# Mutating an antibody against a bacterial cupin

The target is a cupin from Pseudomonadota, a member of a family known for its β-barrel fold. The antibody's site is a patch of strands and nearby loops, where acidic side chains and accessible backbone lie beside small hydrophobic surfaces.

Target sequence: MSQTHIFPLASIKRIPRGSGIETTPLVTHFTAPDAKFTTGMSVYPKGLGAPLHKHNCDEQVTLLEGQGEVEVDGEITPLVKYDTTYIPAGKVHAFRNTGEEPMRILWIYASMKVTRTFEGSDEEVEHLSAKDLMGQNP

Starting antibody Fv: VH: EVQLVQSGAEVKKPGESLNISCKASGYNFASSFAAWVRQLPGKGLEWMGIIMPLRSLTRYSPSFQGQVTISADKSISTAYLQWRSLKASDSAVYYCARGKTGITRLDLWGRGTLVTVSS VL: QSVLTQPPSVSGAPGQRVTISCAGSSSNSLGGVYVYWYQQLPGTAPKLLIYGNDKRPSGVPDRFSGSKSGTSASLAITGLQAEDEADYYCQSTNNGPPVTVVFGTGTKVTVL

Structure prediction before any mutation:
């Protein structure tokens, strides 16, 4: 039976992802197991971004703070506050901070079971698992 | 018709300023990207930088940062490449090009503007 | 600092196949995962020929094909025709952020 969940931001522990990158999980398999999607926020320090990768599901990303860029299948688009990117499953992409301040993004995955495959690897890793590192070179 | 029309050839002396233009028609100029590409005589293509006019958001090649200014006027769908003080080494053909949705795929090109800088 | 190296020239007779390589140097291989190709006919502006490694824009004949393997890319022209005599440039990116664009050194194709 599905339950309403409220996630006060102050009560949520941040997950370090390496290099000062942090993730704030919101709606996840662990926090709302009956939900049909996964959401959270990530903060990227100046000069940092995700390695190129793809997912098993569709993704939407909204830039909440700072400025950045997104690469999708080789096309690079600069992003500013509140720009939103829709990324179909299987598209190779990465978000990167191009500004002087931290970049915060809100991400939404269209699945409770989310995987990431980094470019140059065939291994599907589970989202937020020990192998799921977002900084440069773990 | 979808096109980029560049300003005419220029003959200048070292130390003079210059502003060349690239006028777009047939598409949403403000939300696309306008790139500038240099071609020195007998040489290859060099990406100079790009602007998204809607946000006045510019990005420059490190080789051209501080050497030129890229700007745009959305009201007349025109991108600009400007020099404060020309050098003889600036003699080249300068192309503008469109990135429809981003900076990498340059799918529409102007015919080029020949700039000659000599004493 | 990134350099995309292409052979200065290649040649072929009409009907033959020619290939043009594009390789990154040192630590900046191809920069990004994706490579683009442009044709520049004598006295004209460049024209987009291949995007996303191997995709052709509408209106580009299928005798032009692109491929990428590891840190190098290739443009192939089959059924070579006199009008294919031009300069060809690959394009990729430097590492970012912010990412910037880089062109290859260029290859002149001569039809014998």
């Amino acid at each position: 039976m599905s339950q309403t969940h409220i996630f006060p931001l102050a009560s949520i522990k941040r997950i370090p992802r390496g290099s000062g990158i942090e993730t704030t999980p919101l709606v996840t398999h662990f926090t709302a197991p009956d939900a049909k999607f996964t959401t959270g926020m990530s903060v990227y320090p100046k000069g940092l971004g995700a390695p190129l990768h793809k997912h098993n599901c569709d993704e939407q990303v909204t830039l909440l703070e700072g400025q950045g860029e997104v690469e999708v299948d080789g096309e690079i688009t600069p992003l500013v506050k509140y720009d939103t990117t829709y990324i179909p499953a299987g598209k190779v992409h990465a978000f990167r901070n191009t500004g002087e301040e931290p970049m915060r993004i809100l991400w939404i995955y269209a699945s409770m079971k989310v995987t990431r495959t980094f470019e140059g690897s065939d291994e599907e890793v589970e989202h937020l698992s020990a192998k799921d590192l977002m900084g440069q070179n773990p | 018709e979808v096109q980029l029309v560049q300003s005419g050839a220029e003959v200048k002396k070292p130390g003079e300023s210059l502003n060349i233009s690239c006028k777009a028609s047939g598409y949403n100029f403000a939300s696309s990207f306008a790139a500038w590409v240099r071609q020195l005589p007998g040489k290859g293509l060099e990406w100079m930088g790009i602007i998204m006019p809607l946000r006045s958001l510019t990005r420059y090649s490190p080789s051209f940062q501080g050497q030129v200014t890229i700007s745009a006027d959305k009201s007349i769908s025109t991108a600009y490449l400007q020099w404060r003080s020309l050098k003889a080494s600036d003699s080249a053909v300068y192309y503008c090009a469109r990135g429809k949705t981003g900076i990498t795929r340059l799918d529409l090109w102007g015919r080029g503007t020949l700039v000659t800088v000599s004493s | 600092q990134s350099v995309l190296t292409q052979p200065p020239s290649v040649s072929g007779a009409p009907g033959q196949r020619v290939t043009i390589s594009c390789a990154g140097s040192s630590s900046n291989s191809l920069g990004g995962v994706y490579v683009y190709w442009y044709q520049q006919l004598p006295g004209t502006a460049p024209k987009l020929l291949i995007y996303g490694n191997d995709k052709r824009p509408s209106g580009v004949p299928d005798r032009f094909s692109g491929s990428k393997s590891g840190t190098s890319a290739s443009l192939a022209i089959t059924g070579l025709q006199a009008e294919d005599e031009a300069d060809y440039y690959c394009q990729s990116t430097n590492n970012g952020p912010p990412v910037t664009v880089v062109f290859g050194t260029g290859t002149k194709v001569t039809v014998l």

All structures and binding changes here are computational predictions, unconfirmed by measurement. Antibody residues are marked heavy or light and numbered sequentially along each chain, while unmarked residues belong to the target. Each step mutates the template, the best design so far.

At the start, heavy CDR3 lies along the target from Gly74 to Thr77, making hydrogen bonds that mostly involve backbone. Heavy Arg55, Arg59 and Arg105 form salt bridges with the target's Asp83, Glu69 and Glu75, respectively. Light CDR1 and CDR3 cover the neighboring surface.

## Step 1: heavy Arg59 to Val

Changing heavy Arg59 to Val gives a large predicted loss. The arginine pairs with Glu69, and with valine the antibody cannot be placed reliably. A short, neutral side chain cannot replace that salt bridge, which is the likely cause.

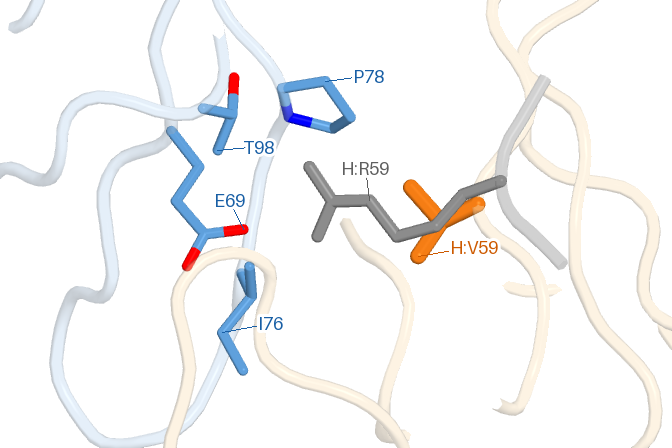
Heavy Arg59 to Val, with the old side chain gray, the new one orange, and target Glu69, Ile76, Pro78 and Thr98 blue. Here and below, any dashes link polar atoms that lie close in one sampled model; the discussion ignores those that don't recur across predictions.

## Step 2: light Asn95 to Asp

Light Asn95 to Asp is predicted to destabilize the complex severely. The asparagine has no lasting contact with the target, yet the docking becomes uncertain. Added negative charge may suit this acidic site poorly, but the contacts offer no explanation.

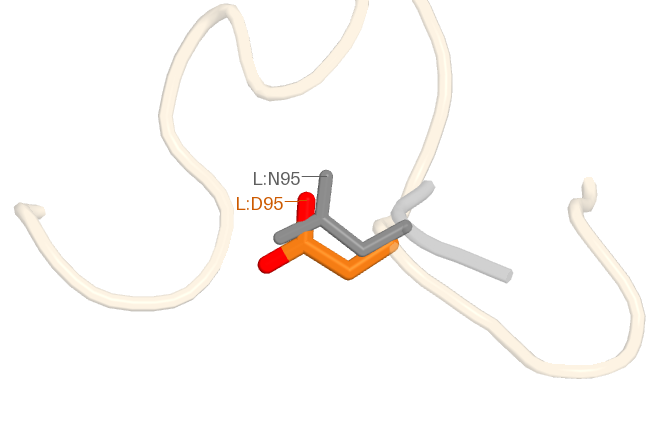
Light Asn95 to Asp, with no target residue near enough to draw.

## Step 3: heavy Phe33 to Leu

With heavy Phe33 mutated to Leu, predicted binding is essentially unchanged. Both side chains rest against Pro78, suggesting that this hydrophobic contact needs no aromatic ring. Glu75 trades a hydrogen bond with heavy Thr104 for one with light Tyr36, and light Tyr34 loses its bond to Asp73. The template keeps phenylalanine.

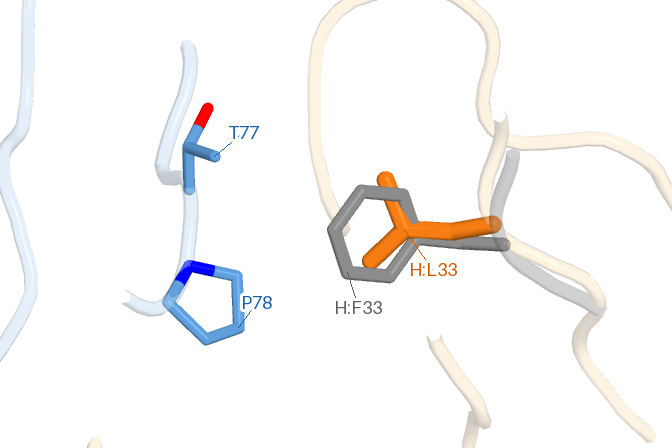
Heavy Phe33 to Leu beside target Thr77 and Pro78.

## Step 4: heavy Gly102 to Met

Heavy Gly102 to Met brings a large predicted loss. The glycine only grazes Glu75, Ile76 and Thr77, but its CDR3 neighbors hydrogen bond to that strand. Methionine leaves no dependable model of the complex, possibly because a side chain here pushes the loop away.

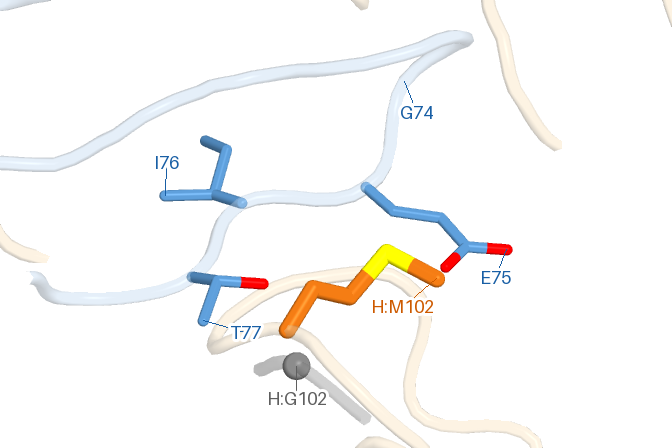
Heavy Gly102 to Met beside target Gly74 through Thr77.

## Step 5: heavy Arg105 to Lys, light Pro97 to Gly

Together, heavy Arg105 to Lys and light Pro97 to Gly are predicted to destabilize the complex. Lysine keeps the positive charge but loses the salt bridge to Glu75. Glycine gives up proline's contacts with Gly47, Arg96 and Asn97. Either mutation could be responsible, and neither is kept.

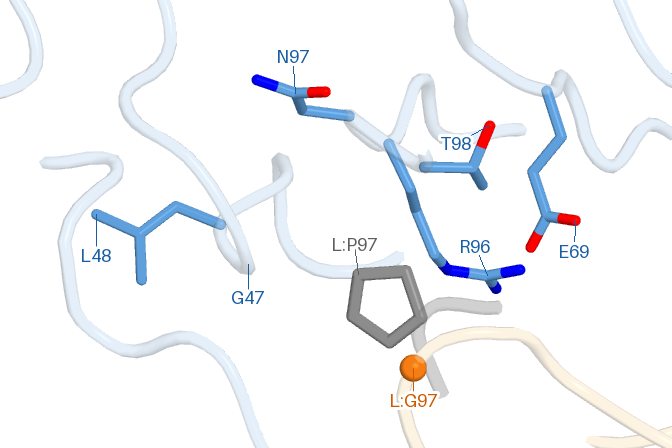
Light Pro97 to Gly near target Gly47, Arg96 and Asn97.

## Step 6: heavy Gly102 to Tyr

For heavy Gly102 to Tyr, the predicted loss is large. Where glycine skims the target strand, tyrosine yields no trustworthy binding arrangement. As with methionine, the likely trouble is limited room, or a backbone shape that favors glycine.

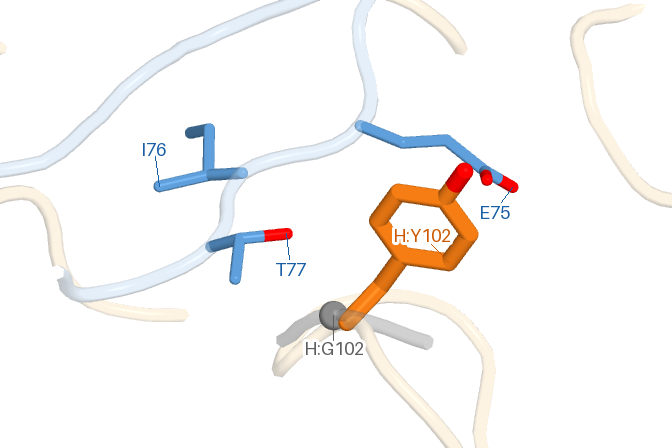
Heavy Gly102 to Tyr beside target Glu75, Ile76 and Thr77.

## Step 7: light Tyr34 to His

Light Tyr34 to His is predicted to destabilize the complex strongly. This CDR1 tyrosine lies against Asp73 and Gly74 and hydrogen bonds to Asp73. Histidine's smaller ring may fall short of that surface, though the modelled complex is too uncertain to tell. The starting design remains the template.

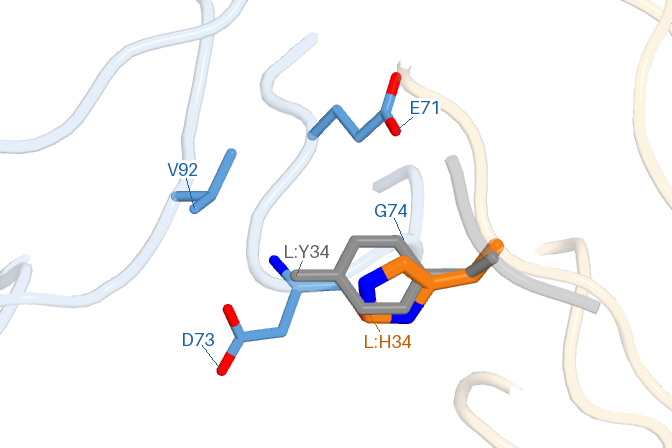
Light Tyr34 to His near target Glu71, Asp73, Gly74 and Val92.

## Step 8: heavy Met52 to Glu, light Pro97 to Ala

Pairing heavy Met52 to Glu with light Pro97 to Ala gives a predicted gain, and both enter the template. Heavy position 52, in CDR2, makes no persistent target contact with either side chain. The alanine keeps only Gly47 among proline's partners, while heavy Arg55 gains a hydrogen bond to the backbone of Pro78. That bond may help, but neither mutation can be credited alone.

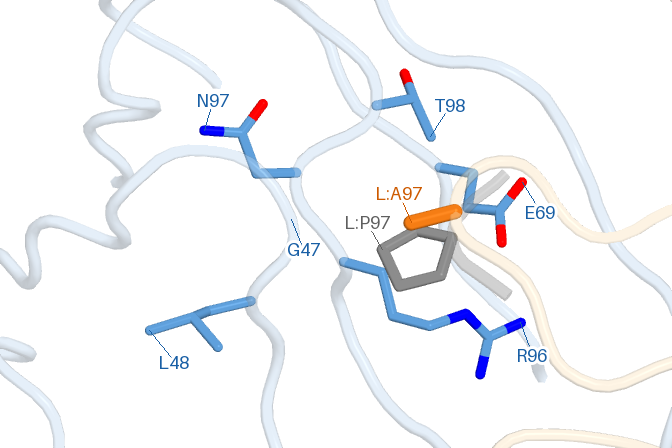
Light Pro97 to Ala near target Gly47, Arg96 and Asn97.

## Step 9: light Tyr34 to Asn

Mutating light Tyr34 to Asn produces a large predicted loss. Asparagine can form hydrogen bonds but has no ring to cover Asp73 and Gly74, and the antibody's placement becomes doubtful. Alongside the histidine result, this suggests that tyrosine's size and reach matter.

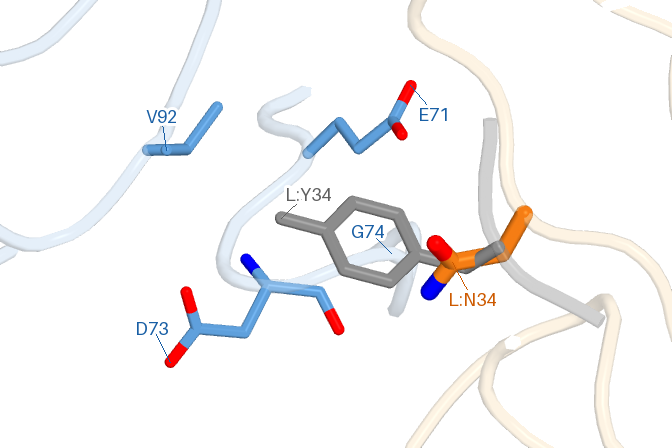
Light Tyr34 to Asn near target Glu71, Asp73, Gly74 and Val92.

## Step 10: light Val99 to Arg

Light Val99 to Arg is predicted to stabilize the complex greatly and joins the template. Just before the change, this CDR3 valine touches only Ile76. Arginine keeps that contact, lies against Glu69 and Arg96, and restores a backbone hydrogen bond to Glu69 seen in the starting design. Light Ala97 also reaches Arg96, while light Val33 leaves Leu52.

The long side chain probably fills space that valine leaves empty. It brings a positive charge close to Arg96, a repulsion that the acidic surroundings may offset.

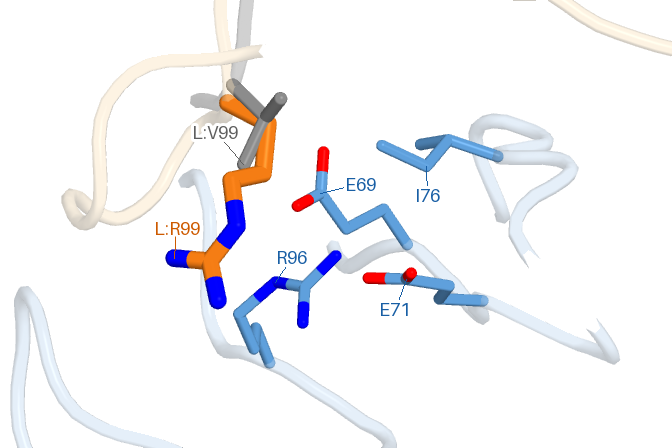
Light Val99 to Arg among target Glu69, Glu71, Ile76 and Arg96.

## Step 11: heavy Gly102 to Tyr, light Pro98 to Asp

Combining heavy Gly102 to Tyr with light Pro98 to Asp leads to a large predicted loss. The template's glycine brushes the strand and its proline rests on Thr98, but the variant has no reliable docking. The tyrosine was costly alone, so the aspartate's effect is unknown.

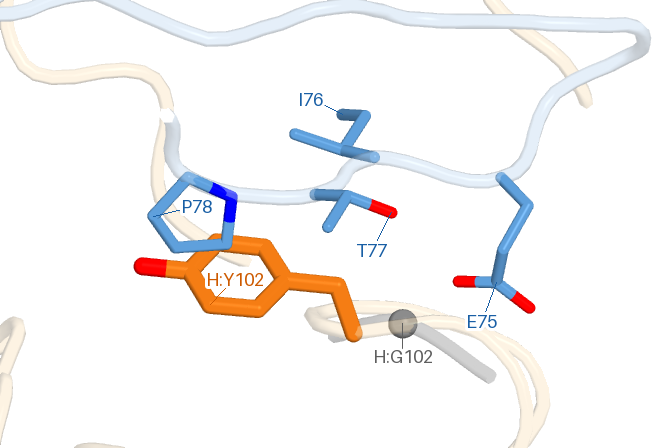
Heavy Gly102 to Tyr, laid onto the earlier design's pose, beside target Glu75 through Pro78.

## Step 12: light Pro57 to Ala

Light Pro57 to Ala is predicted to be neutral and is not adopted. Neither residue engages the target from this CDR2 position, which fits the lack of effect.

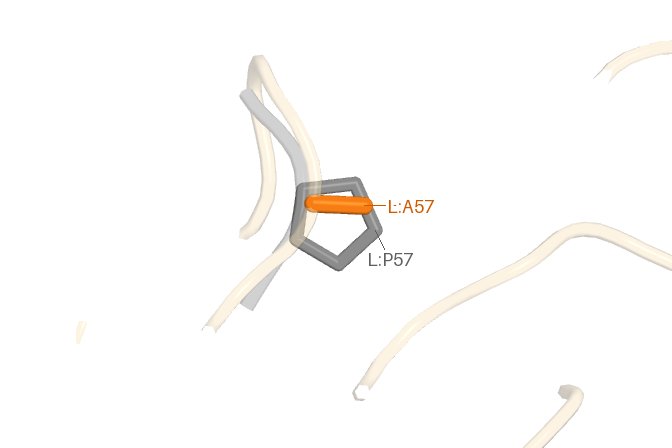
Light Pro57 to Ala, with no target residue near enough to draw.

## Step 13: light Ala97 to Leu, light Arg99 to His

Light Ala97 to Leu with light Arg99 to His gives a predicted loss. Leucine touches Gly47 and Arg96, as alanine does. Histidine hydrogen bonds to Glu69 and Arg96 and still meets Ile76, but lacks arginine's backbone bond and close fit to Glu69. The new bonds may be a poor trade, or leucine may be too bulky.

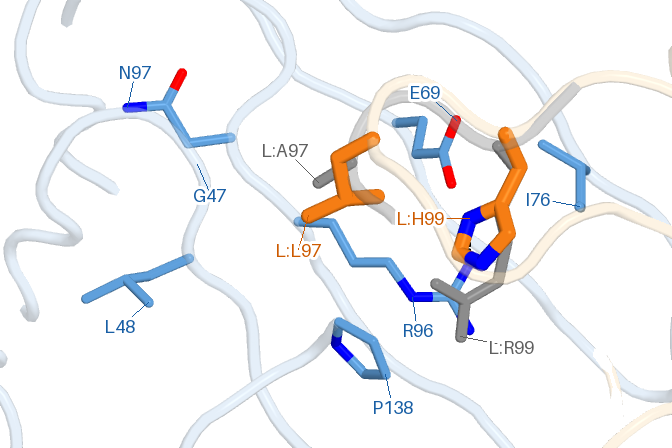
Light Ala97 to Leu and light Arg99 to His near target Gly47, Glu69, Ile76 and Arg96.

## Step 14: heavy Ser31 to Lys

Heavy Ser31 to Lys leaves predicted binding about level, so serine stays. Neither side chain holds a target contact from this spot in CDR1. Extra positive charge alone seems insufficient, even against an acidic site.

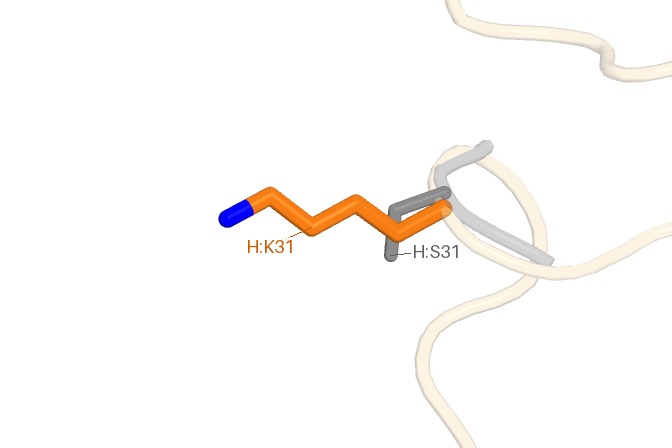
Heavy Ser31 to Lys, with no target residue near enough to draw.

## Step 15: heavy Gly102 to Leu, heavy Arg105 to Lys

Heavy Gly102 to Leu plus heavy Arg105 to Lys is predicted to destabilize the complex severely. In this template both original residues touch the strand only lightly, and the variant cannot be positioned with confidence. Crowding by leucine would fit the other glycine replacements, although lysine may contribute.

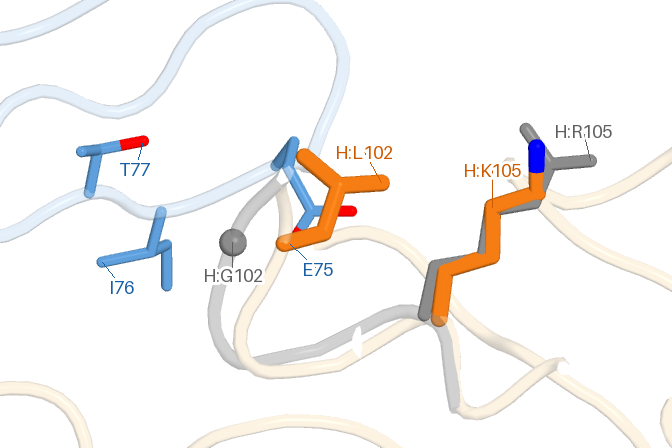
Heavy Gly102 to Leu and heavy Arg105 to Lys, laid onto the earlier design's pose, beside target Glu75, Ile76 and Thr77.

## Step 16: light Gly32 to Tyr, light Arg99 to Leu

Light Gly32 to Tyr and light Arg99 to Leu together cause a large predicted loss. Tyrosine finds no stable partner where glycine grazed Leu52. Leucine retains Ile76 and Arg96 but loses Glu69. Light Ala97 also slips off Arg96, while light Val33 regains Leu52. Losing Glu69 is a plausible cause, but the two mutations are not tested separately.

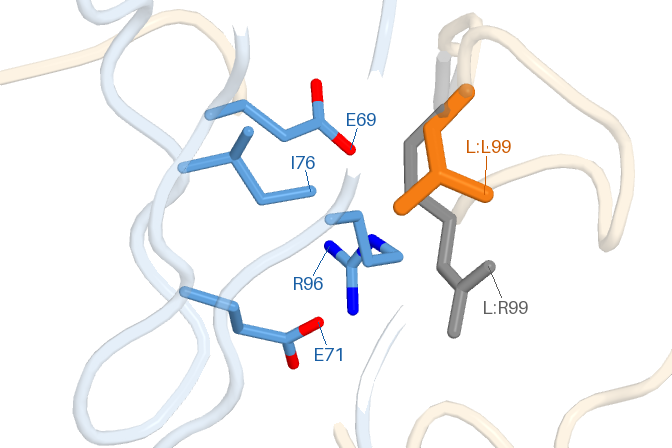
Light Arg99 to Leu among target Glu69, Glu71, Ile76 and Arg96.

## Step 17: light Gly32 to Ile

Light Gly32 to Ile gives a predicted gain and is carried forward. Glycine's faint contact with Leu52 disappears, and isoleucine makes no consistent contact of its own. Its neighbor, light Val33, now settles against Leu52 and Glu119. The benefit may be indirect, with the branched residue restricting CDR1 to a helpful shape.

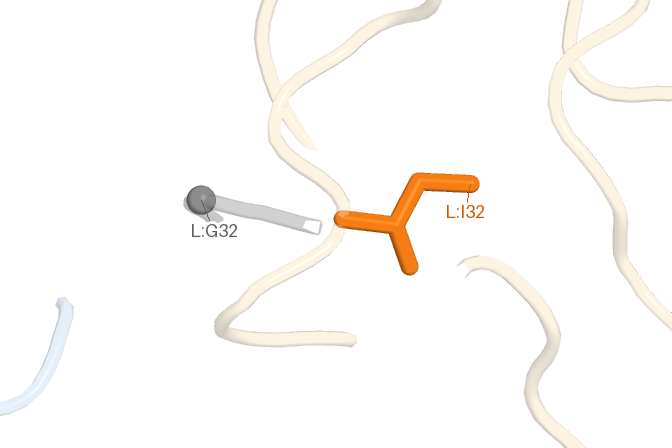
Light Gly32 to Ile, with the old antibody laid onto the new pose and no target residue near enough to draw.

## The resulting design

The best design carries heavy Met52 to Glu, light Gly32 to Ile, light Pro97 to Ala and light Val99 to Arg. It shows a large predicted gain over the start, with a confidently modelled interface.

Final sequence: VH: EVQLVQSGAEVKKPGESLNISCKASGYNFASSFAAWVRQLPGKGLEWMGIIEPLRSLTRYSPSFQGQVTISADKSISTAYLQWRSLKASDSAVYYCARGKTGITRLDLWGRGTLVTVSS VL: QSVLTQPPSVSGAPGQRVTISCAGSSSNSLGIVYVYWYQQLPGTAPKLLIYGNDKRPSGVPDRFSGSKSGTSASLAITGLQAEDEADYYCQSTNNGAPRTVVFGTGTKVTVL

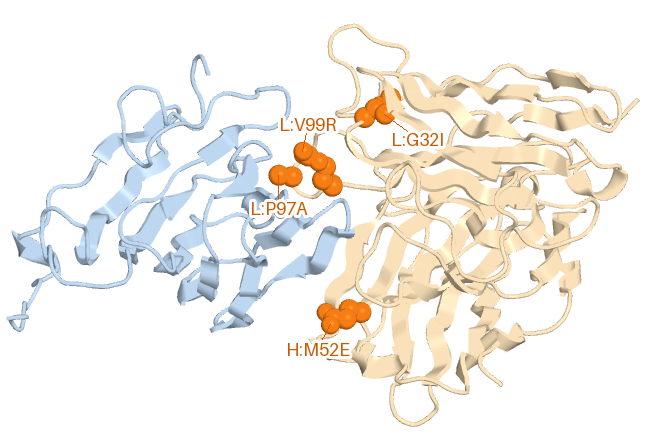
The final complex, with the target pale blue, the antibody pale orange and the mutated side chains as orange spheres.

## What this target wants

The predictions favor a heavy CDR3 that fits closely along Gly74 to Thr77. Heavy Thr101, Ile103, Thr104 and Arg105 supply the hydrogen bonds, with glycine preferred at heavy position 102.

Around that core, they favor well-placed arginines: heavy Arg55 and Arg59 for salt bridges to the target's Asp83 and Glu69, and light Arg99 to span Glu69, Ile76 and Arg96. They also favor the ring of light Tyr34 over Asp73 and Gly74, and isoleucine at light position 32, beside light Val33. Either phenylalanine or leucine at heavy position 33 can cover Pro78.

The changes to avoid, by these predictions, are bulk at heavy position 102, smaller polar residues at light position 34, aspartate at light position 95, and giving up either arginine that meets Glu69.